Designing a minibinder against a Pelagicoccus SRPBCC domain-containing protein

The binder covers a patch of helices and loops where a stretch near the start of the target chain meets its C-terminal tail. The target is an SRPBCC domain-containing protein from Pelagicoccus, possibly just one domain of it. Nothing here is measured: all structures and effects on binding are a model's predictions.

Target sequence: MPPSIERRLYKEYEIHAAVSDVWIAWTTEDGVRSFFSETCHIGESPGDPYEIYFNMDVAEGLRGSEGCKILRKEPHRRFAFTWNAPPHLEQVRNQYTVVEIRFSPLDNEKTKMTFVHEGWGEGEQWDQAYSYFERAWFELVIPKLEKFAKGEDPWS

Starting binder, 93 residues: MIEKLEGYFKRAEKAIRENASREERRKLIEDAFDYIESVKKDFSVPTGTLVKAFSGYIRPRIRNPNNDEEINFEERFFVKMLRNYIEKAKEKQ

In silico complex, binder last:
């Protein structure tokens, strides 16, 4: 078999906040509520939930990242969690991908953040999920984190 | 009005930097918010962001009053947004 090059969503950021604050933003419920979504269920340890809900008006299981879990938690260095496709992509909804975020301080008020989302399969719904999250992460979610880090309103 | 807000910002920032007691930090943040509420109608910039940040600060205190990590995160965030608000208000003078 020829080797394949697996696609990944990858981007590096300079976030205008201390590494401890960027870490809290991704790893706690109050952090996630500050830039990502007002509704979530996030545990403290690997194996615990990493569930973020984007539509509370639908049934459980269809609200967001139900079933997703924390995979790795190395304080202020690496945070990884499983992620799933939007519910309408039924063929791939139950096939998890992995997000890993790496952090390193640039100074006391700036952080280098590396975002990686991997584990994509092949097929039409995988292509749709990949394109959806390219927009969702890079055009919606992480720009809100950038605003929040500067002390700006992430929701405006 | 801006000079008084700067006083609240400097006291809160100093208290956080110097690890003042949780009670002292709480009082400084609440005093800053009370002042914002008293003058918000007369300011040249909207205060909605600061009001939202303060609500975020209160939420973990009510939900779990012993969750120091999330409470400290929210107080640092409120102070950071207060600084941003003051800078924007100065630009409009």
């Amino acid at each position: 078999m020829p080797p394949s090059i697996e696609r990944r969503l990858y981007k590096e950021y300079e976030i205008h906040a201390a590494v401890s604050d960027v870490w809290i933003a991704w790893t706690t419920e109050d952090g996630v509520r500050s830039f990502f979504s007002e509704t979530c269920h996030i545990g403290e340890s690997p194996g615990d939930p990493y569930e973020i809900y984007f539509n509370m008006d639908v049934a459980e299981g269809l609200r967001g990242s139900e079933g997703c879990k924390i995979l790795r938690k190395e304080p202020h260095r690496r945070f990884a969690f499983t992620w799933n496709a939007p519910p309408h992509l039924e063929q791939v909804r139950n096939q998890y991908t992995v997000v890993e975020i790496r952090f390193s301080p640039l100074d006391n008020e700036k952080t280098k953040m590396t975002f990686v989302h991997e584990g994509w399969g092949e097929g039409e719904q995988w292509d749709q999920a990949y394109s959806y999250f390219e927009r969702a992460w890079f055009e919606l979610v992480i720009p809100k984190l950038e605003k929040f880090a500067k002390g700006e309103d992430p929701w405006s | 009005m801006i000079e008084k807000l700067e006083g609240y910002f400097k006291r809160a920032e100093k208290a956080i930097r110097e690890n003042a007691s949780r009670e002292e930090r709480r009082k400084l943040i609440e005093d800053a918010f009370d002042y914002i509420e008293s003058v918000k109608k007369d300011f040249s910039v909207p205060t909605g962001t600061l009001v939202k940040a303060f609500s975020g600060y209160i939420r973990p205190r009510i939900r779990n009053p012993n969750n120091d990590e999330e409470i400290n995160f929210e107080e640092r965030f409120f102070v950071k947004m207060l600084r941003n608000y003051i800078e924007k208000a100065k630009e409009k003078q």

The patch combines the target's nonpolar Ile24, Ala25 and Phe148 with charged Asp21, Asp30, Arg33 and Glu38, and the binder meets it with helices 3 and 4. Each candidate makes one substitution in the current lead, the best design so far, and is compared with it.

What is the verdict on T49Y? It is predicted to be beneficial, and becomes the current lead. On binder helix 3, Thr49 touches the target's Asp153, while the larger tyrosine also reaches Pro154, plausibly because a flat ring sits well against proline. Elsewhere, binder Arg61 replaces Arg63 in a salt bridge to target Asp30, so the gain may not be purely local.

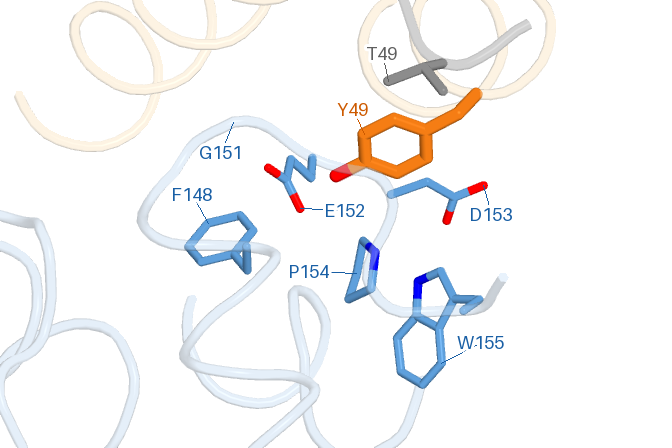
T49Y near target Asp153, Pro154 and Trp155, with the old side chain gray, the new one orange and target residues blue. Only one of the repeated predictions is pictured each time, with dashes for its possible hydrogen bonds; the description keeps to bonds found in a majority of the models.

What does N64H do to binding? It is predicted to weaken it, so Asn64 stays. Neither residue keeps steady contact with the target from this binder loop, and the contacts leave the loss unexplained.

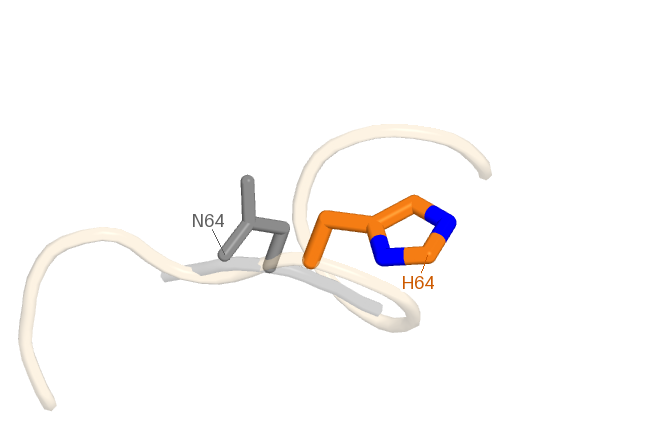
N64H, with no target residue close enough to draw.

Assume Y49M were introduced. Is binding predicted to drop? Yes, sharply. The ring that lies against target Asp153 and Pro154 gives way to a flexible chain, and the binder can no longer be placed reliably. Nonpolar bulk alone seems insufficient.

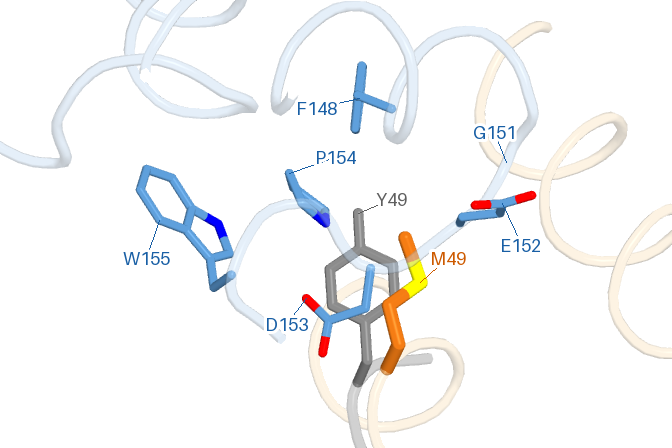
Y49M near target Asp153, Pro154 and Trp155.

How does Y49F compare with the current lead? It is predicted to underperform by a wide margin. Phenylalanine keeps the ring, yet no dependable binding arrangement emerges. This suggests that tyrosine's hydroxyl matters beside the target's acidic tail, although no specific hydrogen bond is identified.

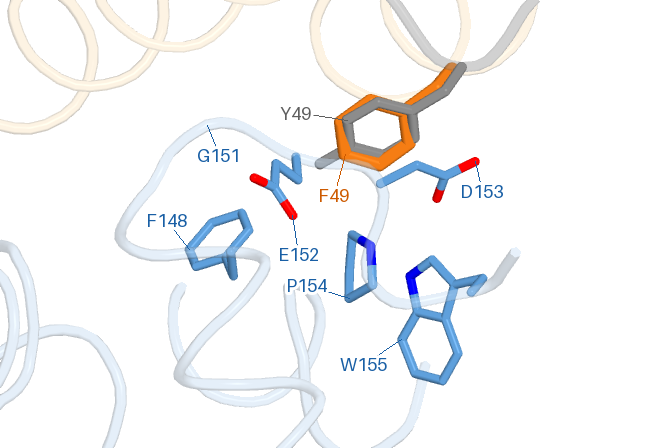
Y49F near target Glu152, Asp153 and Pro154.

Does K80T improve recognition of the target? No, predicted recognition worsens greatly. From binder helix 4, Lys80 hydrogen-bonds to the backbone of target His16 and Ala149, linking distant parts of that chain. Threonine is probably too short to do so, and the modelled complex becomes uncertain.

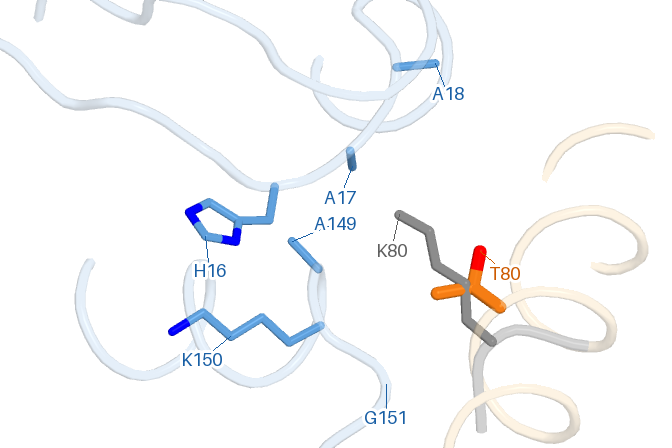
K80T near target His16 and Ala149.

Is Y49H predicted to improve on the current lead? No, it is a step backward. Histidine keeps contact with target Asp153 but loses Pro154, and the binder shifts, with its Arg63 again replacing Arg61 at target Asp30. A smaller polar ring appears to be only a partial stand-in, and Tyr49 stays.

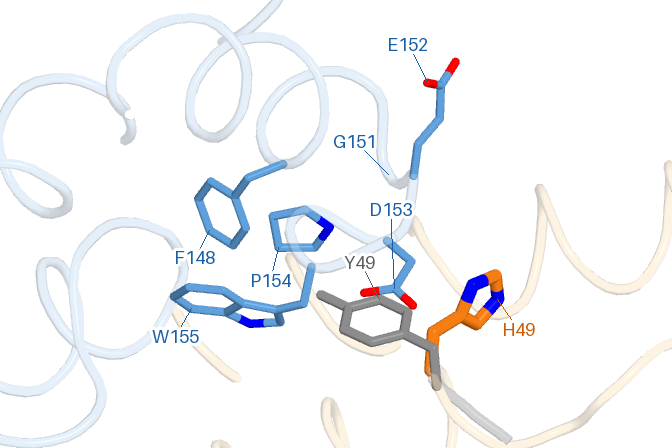
Y49H near target Asp153 and Pro154.

What is the verdict on E69M? It is predicted to be strongly detrimental. Glu69, on binder helix 4, rests against target Ile24. Methionine might seem a natural partner for isoleucine, but the binder's placement becomes unreliable. The carboxylate may matter in a way that this contact does not reveal.

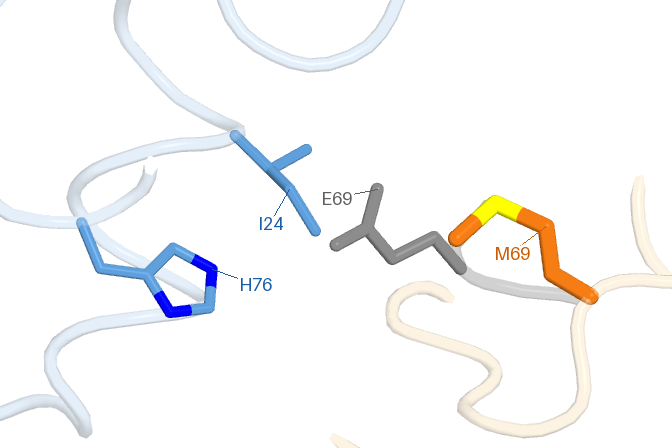
E69M, laid onto the earlier design's pose, near target Ile24 and His76.

What does Y49V do to binding? It is predicted to weaken it greatly. No trustworthy complex is obtained, and short, branched valine presumably offers neither tyrosine's reach to target Pro154 nor its polarity beside Asp153.

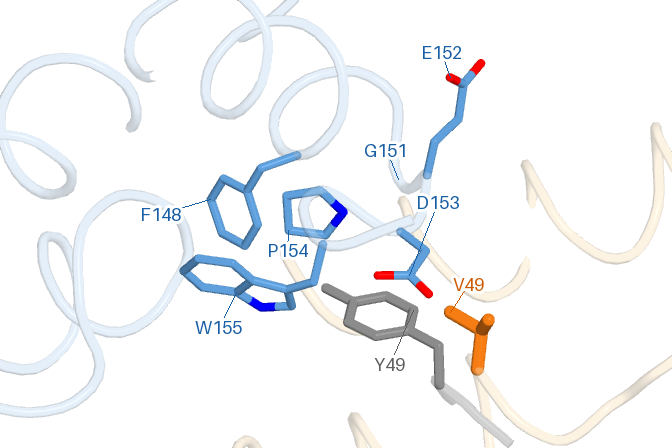
Y49V, laid onto the earlier design's pose, near target Asp153 and Pro154.

Assume R76K were introduced. Is binding predicted to drop? Yes, so Arg76 stays. This arginine on binder helix 4 both lies against target Asp21 and forms a salt bridge with it. Lysine preserves the charge but leaves the docking in doubt, hinting that arginine's broad, flat tip counts too.

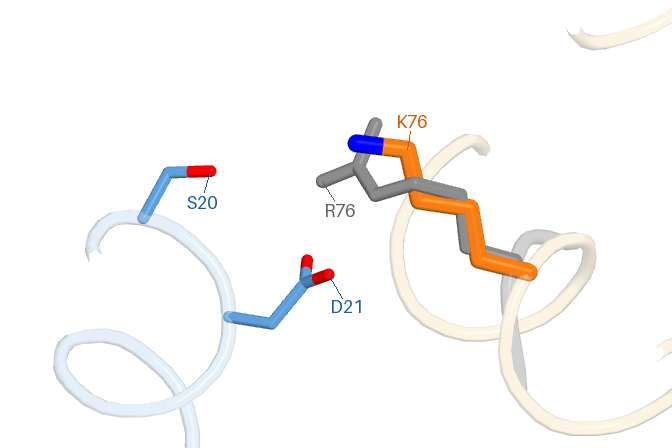
R76K near target Ser20 and Asp21.

How does F77M compare with the current lead? It is predicted to outperform it by a wide margin, and takes its place. On binder helix 4, Phe77 contacts target Phe148, while methionine keeps that contact and adds Asp21. A flexible chain may fit the space between them better than a rigid ring.

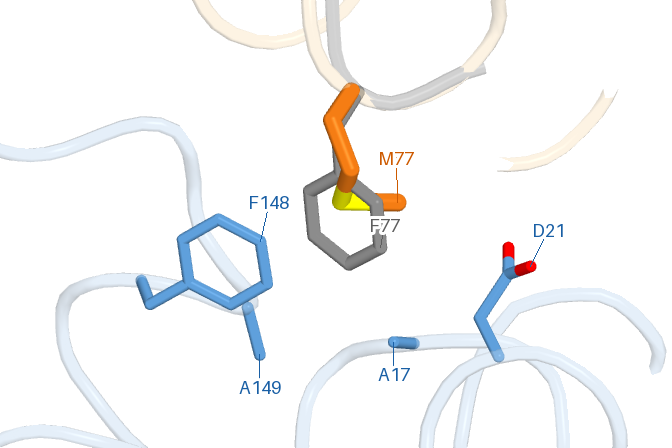
F77M near target Asp21 and Phe148.

With Met77 in place, does R76K improve recognition? No, predicted recognition worsens greatly. Lysine makes the salt bridge to target Asp21 but loses arginine's close packing there. Binder Tyr49 also loses a contact it now has with target Glu152, while binder Glu69 gains a hydrogen bond to target His76. Charge alone again seems inadequate.

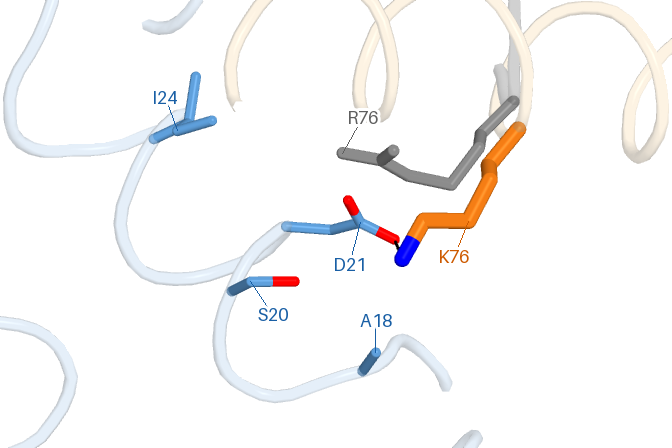
R76K near target Ser20, Asp21 and Ile24.

Is Y49N predicted to improve on the current lead? No, it is a large step backward. Binder Tyr49 now spans target Glu152, Asp153, Pro154 and Trp155, whereas asparagine yields no convincing complex. Taken together, the replacements suggest that this site favors a large ring with a polar tip.

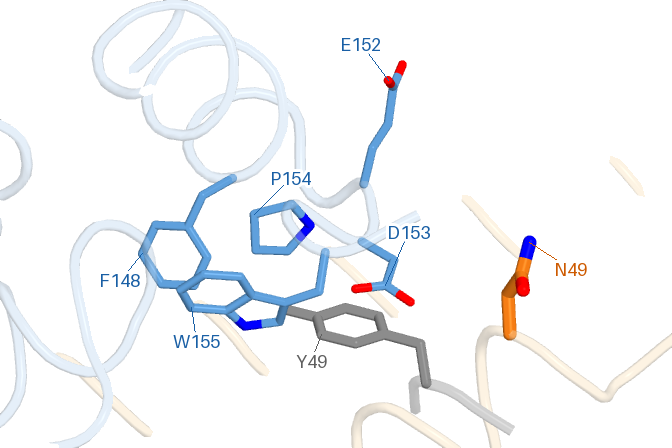
Y49N near the target's tail, Glu152 to Trp155.

What is the verdict on K80T in the Met77 background? It is predicted to be strongly detrimental. Without the lysine that bonds to the backbone of target His16 and Ala149, the binder's position is again uncertain. The gain from Met77 apparently cannot replace this anchor.

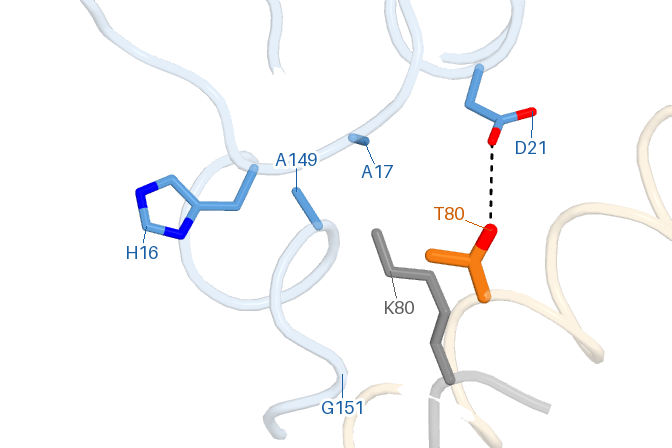
K80T near target His16, Ala149 and Gly151.

What does Y57R do to binding? It is predicted to strengthen it greatly, and this candidate becomes the current lead. On binder helix 3, Tyr57 only grazes target Ser34 and Phe148, while arginine settles against Asp30 and Ser34. Its positive charge plausibly suits Asp30, though no salt bridge is seen. Hydrogen bonds also appear from the backbone of binder Gly56 to target Arg33, and from binder Glu69 to target His76.

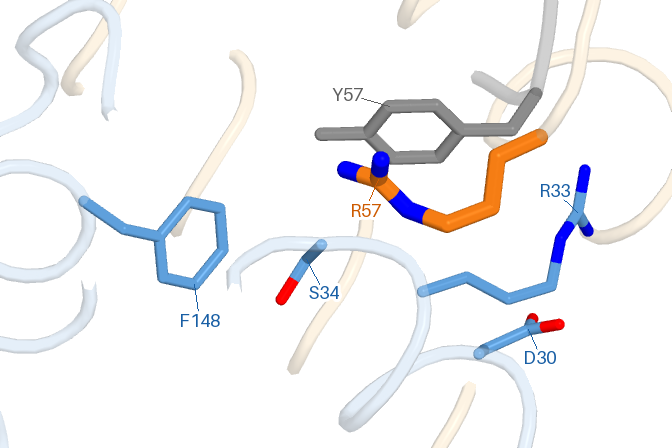
Y57R near target Asp30, Arg33 and Ser34.

Assume P60I were introduced. Is binding predicted to drop? Yes, so Pro60 stays. In the current lead this position on binder helix 3 has no steady target contact, and isoleucine adds none. The hydrogen bond from binder Gly56 to target Arg33 disappears. Proline may help shape the helix, but the contacts do not settle the cause.

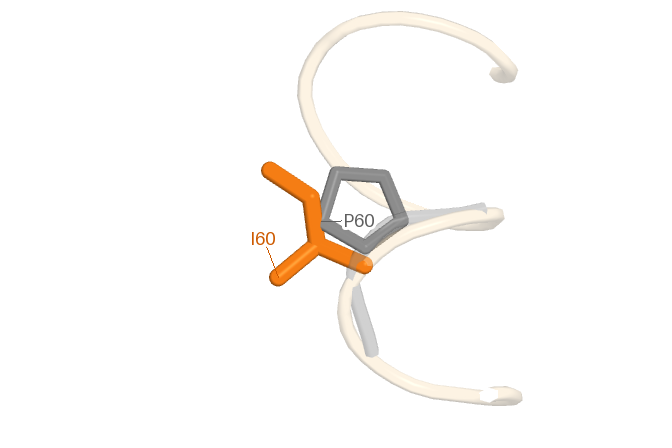
P60I, with no target residue close enough to draw.

How does Y8H compare with the current lead? It is predicted to roughly match it, and is not kept. Neither residue engages the target steadily from binder helix 1. The Gly56 hydrogen bond vanishes here too, so its loss alone probably does not explain the P60I result.

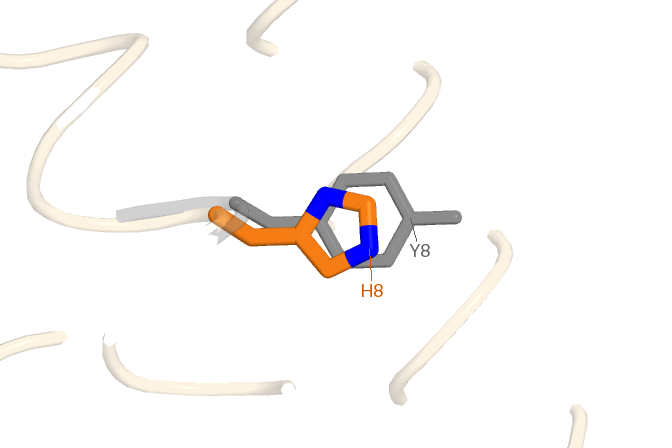
Y8H, with no target residue close enough to draw.

Does E70L improve recognition? No, predicted recognition worsens greatly. Glu70, on binder helix 4, touches target Ile24 and Thr28, close to the like-charged Asp30. Leucine removes that apparent clash of charges but contacts Asp30 instead of Ile24 and Thr28. Binder Arg57 loses Asp30, and the Gly56 and Glu69 hydrogen bonds go as well. Glutamate may help organize the neighboring contacts.

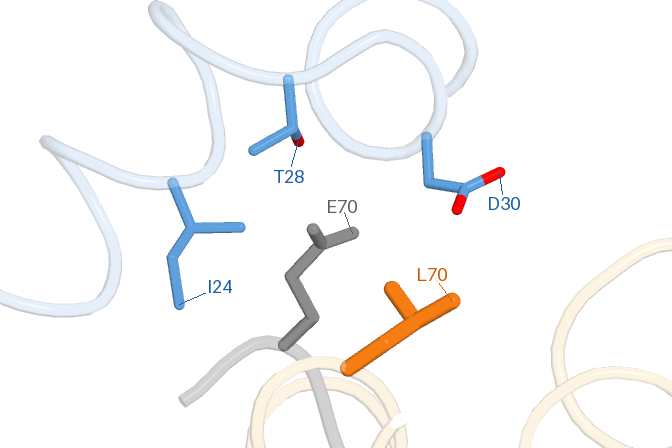
E70L near target Ile24, Thr28 and Asp30.

The best design overall carries T49Y, F77M and Y57R. Its predicted binding is far better than the starting binder's, and its interface is modelled with confidence.

Final binder: MIEKLEGYFKRAEKAIRENASREERRKLIEDAFDYIESVKKDFSVPTGYLVKAFSGRIRPRIRNPNNDEEINFEERMFVKMLRNYIEKAKEKQ

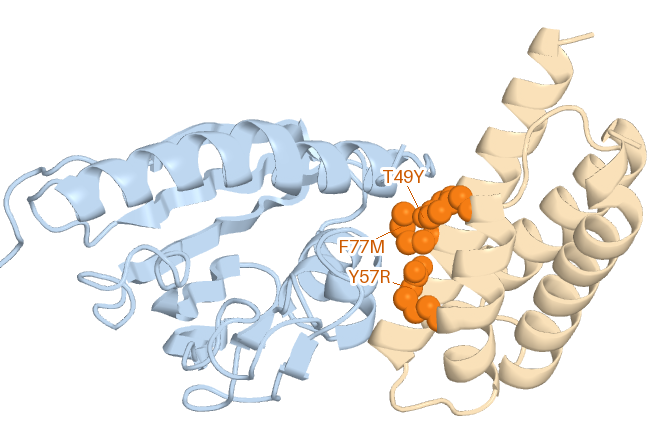
The final complex, with the target pale blue, the binder pale orange and side chains that differ from the start as orange spheres.

On binder helix 3, the predictions favor tyrosine at 49, offering a large polar-tipped ring to target Asp153, Pro154 and Trp155, and arginine at 57, against target Asp30 and Ser34. Binder Lys52 and Arg61 add salt bridges to target Glu38 and Asp30, respectively, though neither position is varied here.

On binder helix 4, they favor flexible methionine at 77 against target Phe148 and Ala149, beside the untested Phe73, which covers target Ile24, Ala25 and Phe148. Long basic side chains supply the anchors: arginine at 76 for target Ser20 and Asp21, and lysine at 80 for the backbone of target His16 and Ala149. Glutamates are preferred at 69, by target Ile24 and His76, and at 70, by target Ile24 and Thr28.

The predictions argue against losing the ring or hydroxyl of binder Tyr49, shortening Lys80, trading Arg76 for lysine, or making either glutamate nonpolar. They also favor leaving binder Pro60 and Asn64 alone, even though neither steadily touches the target.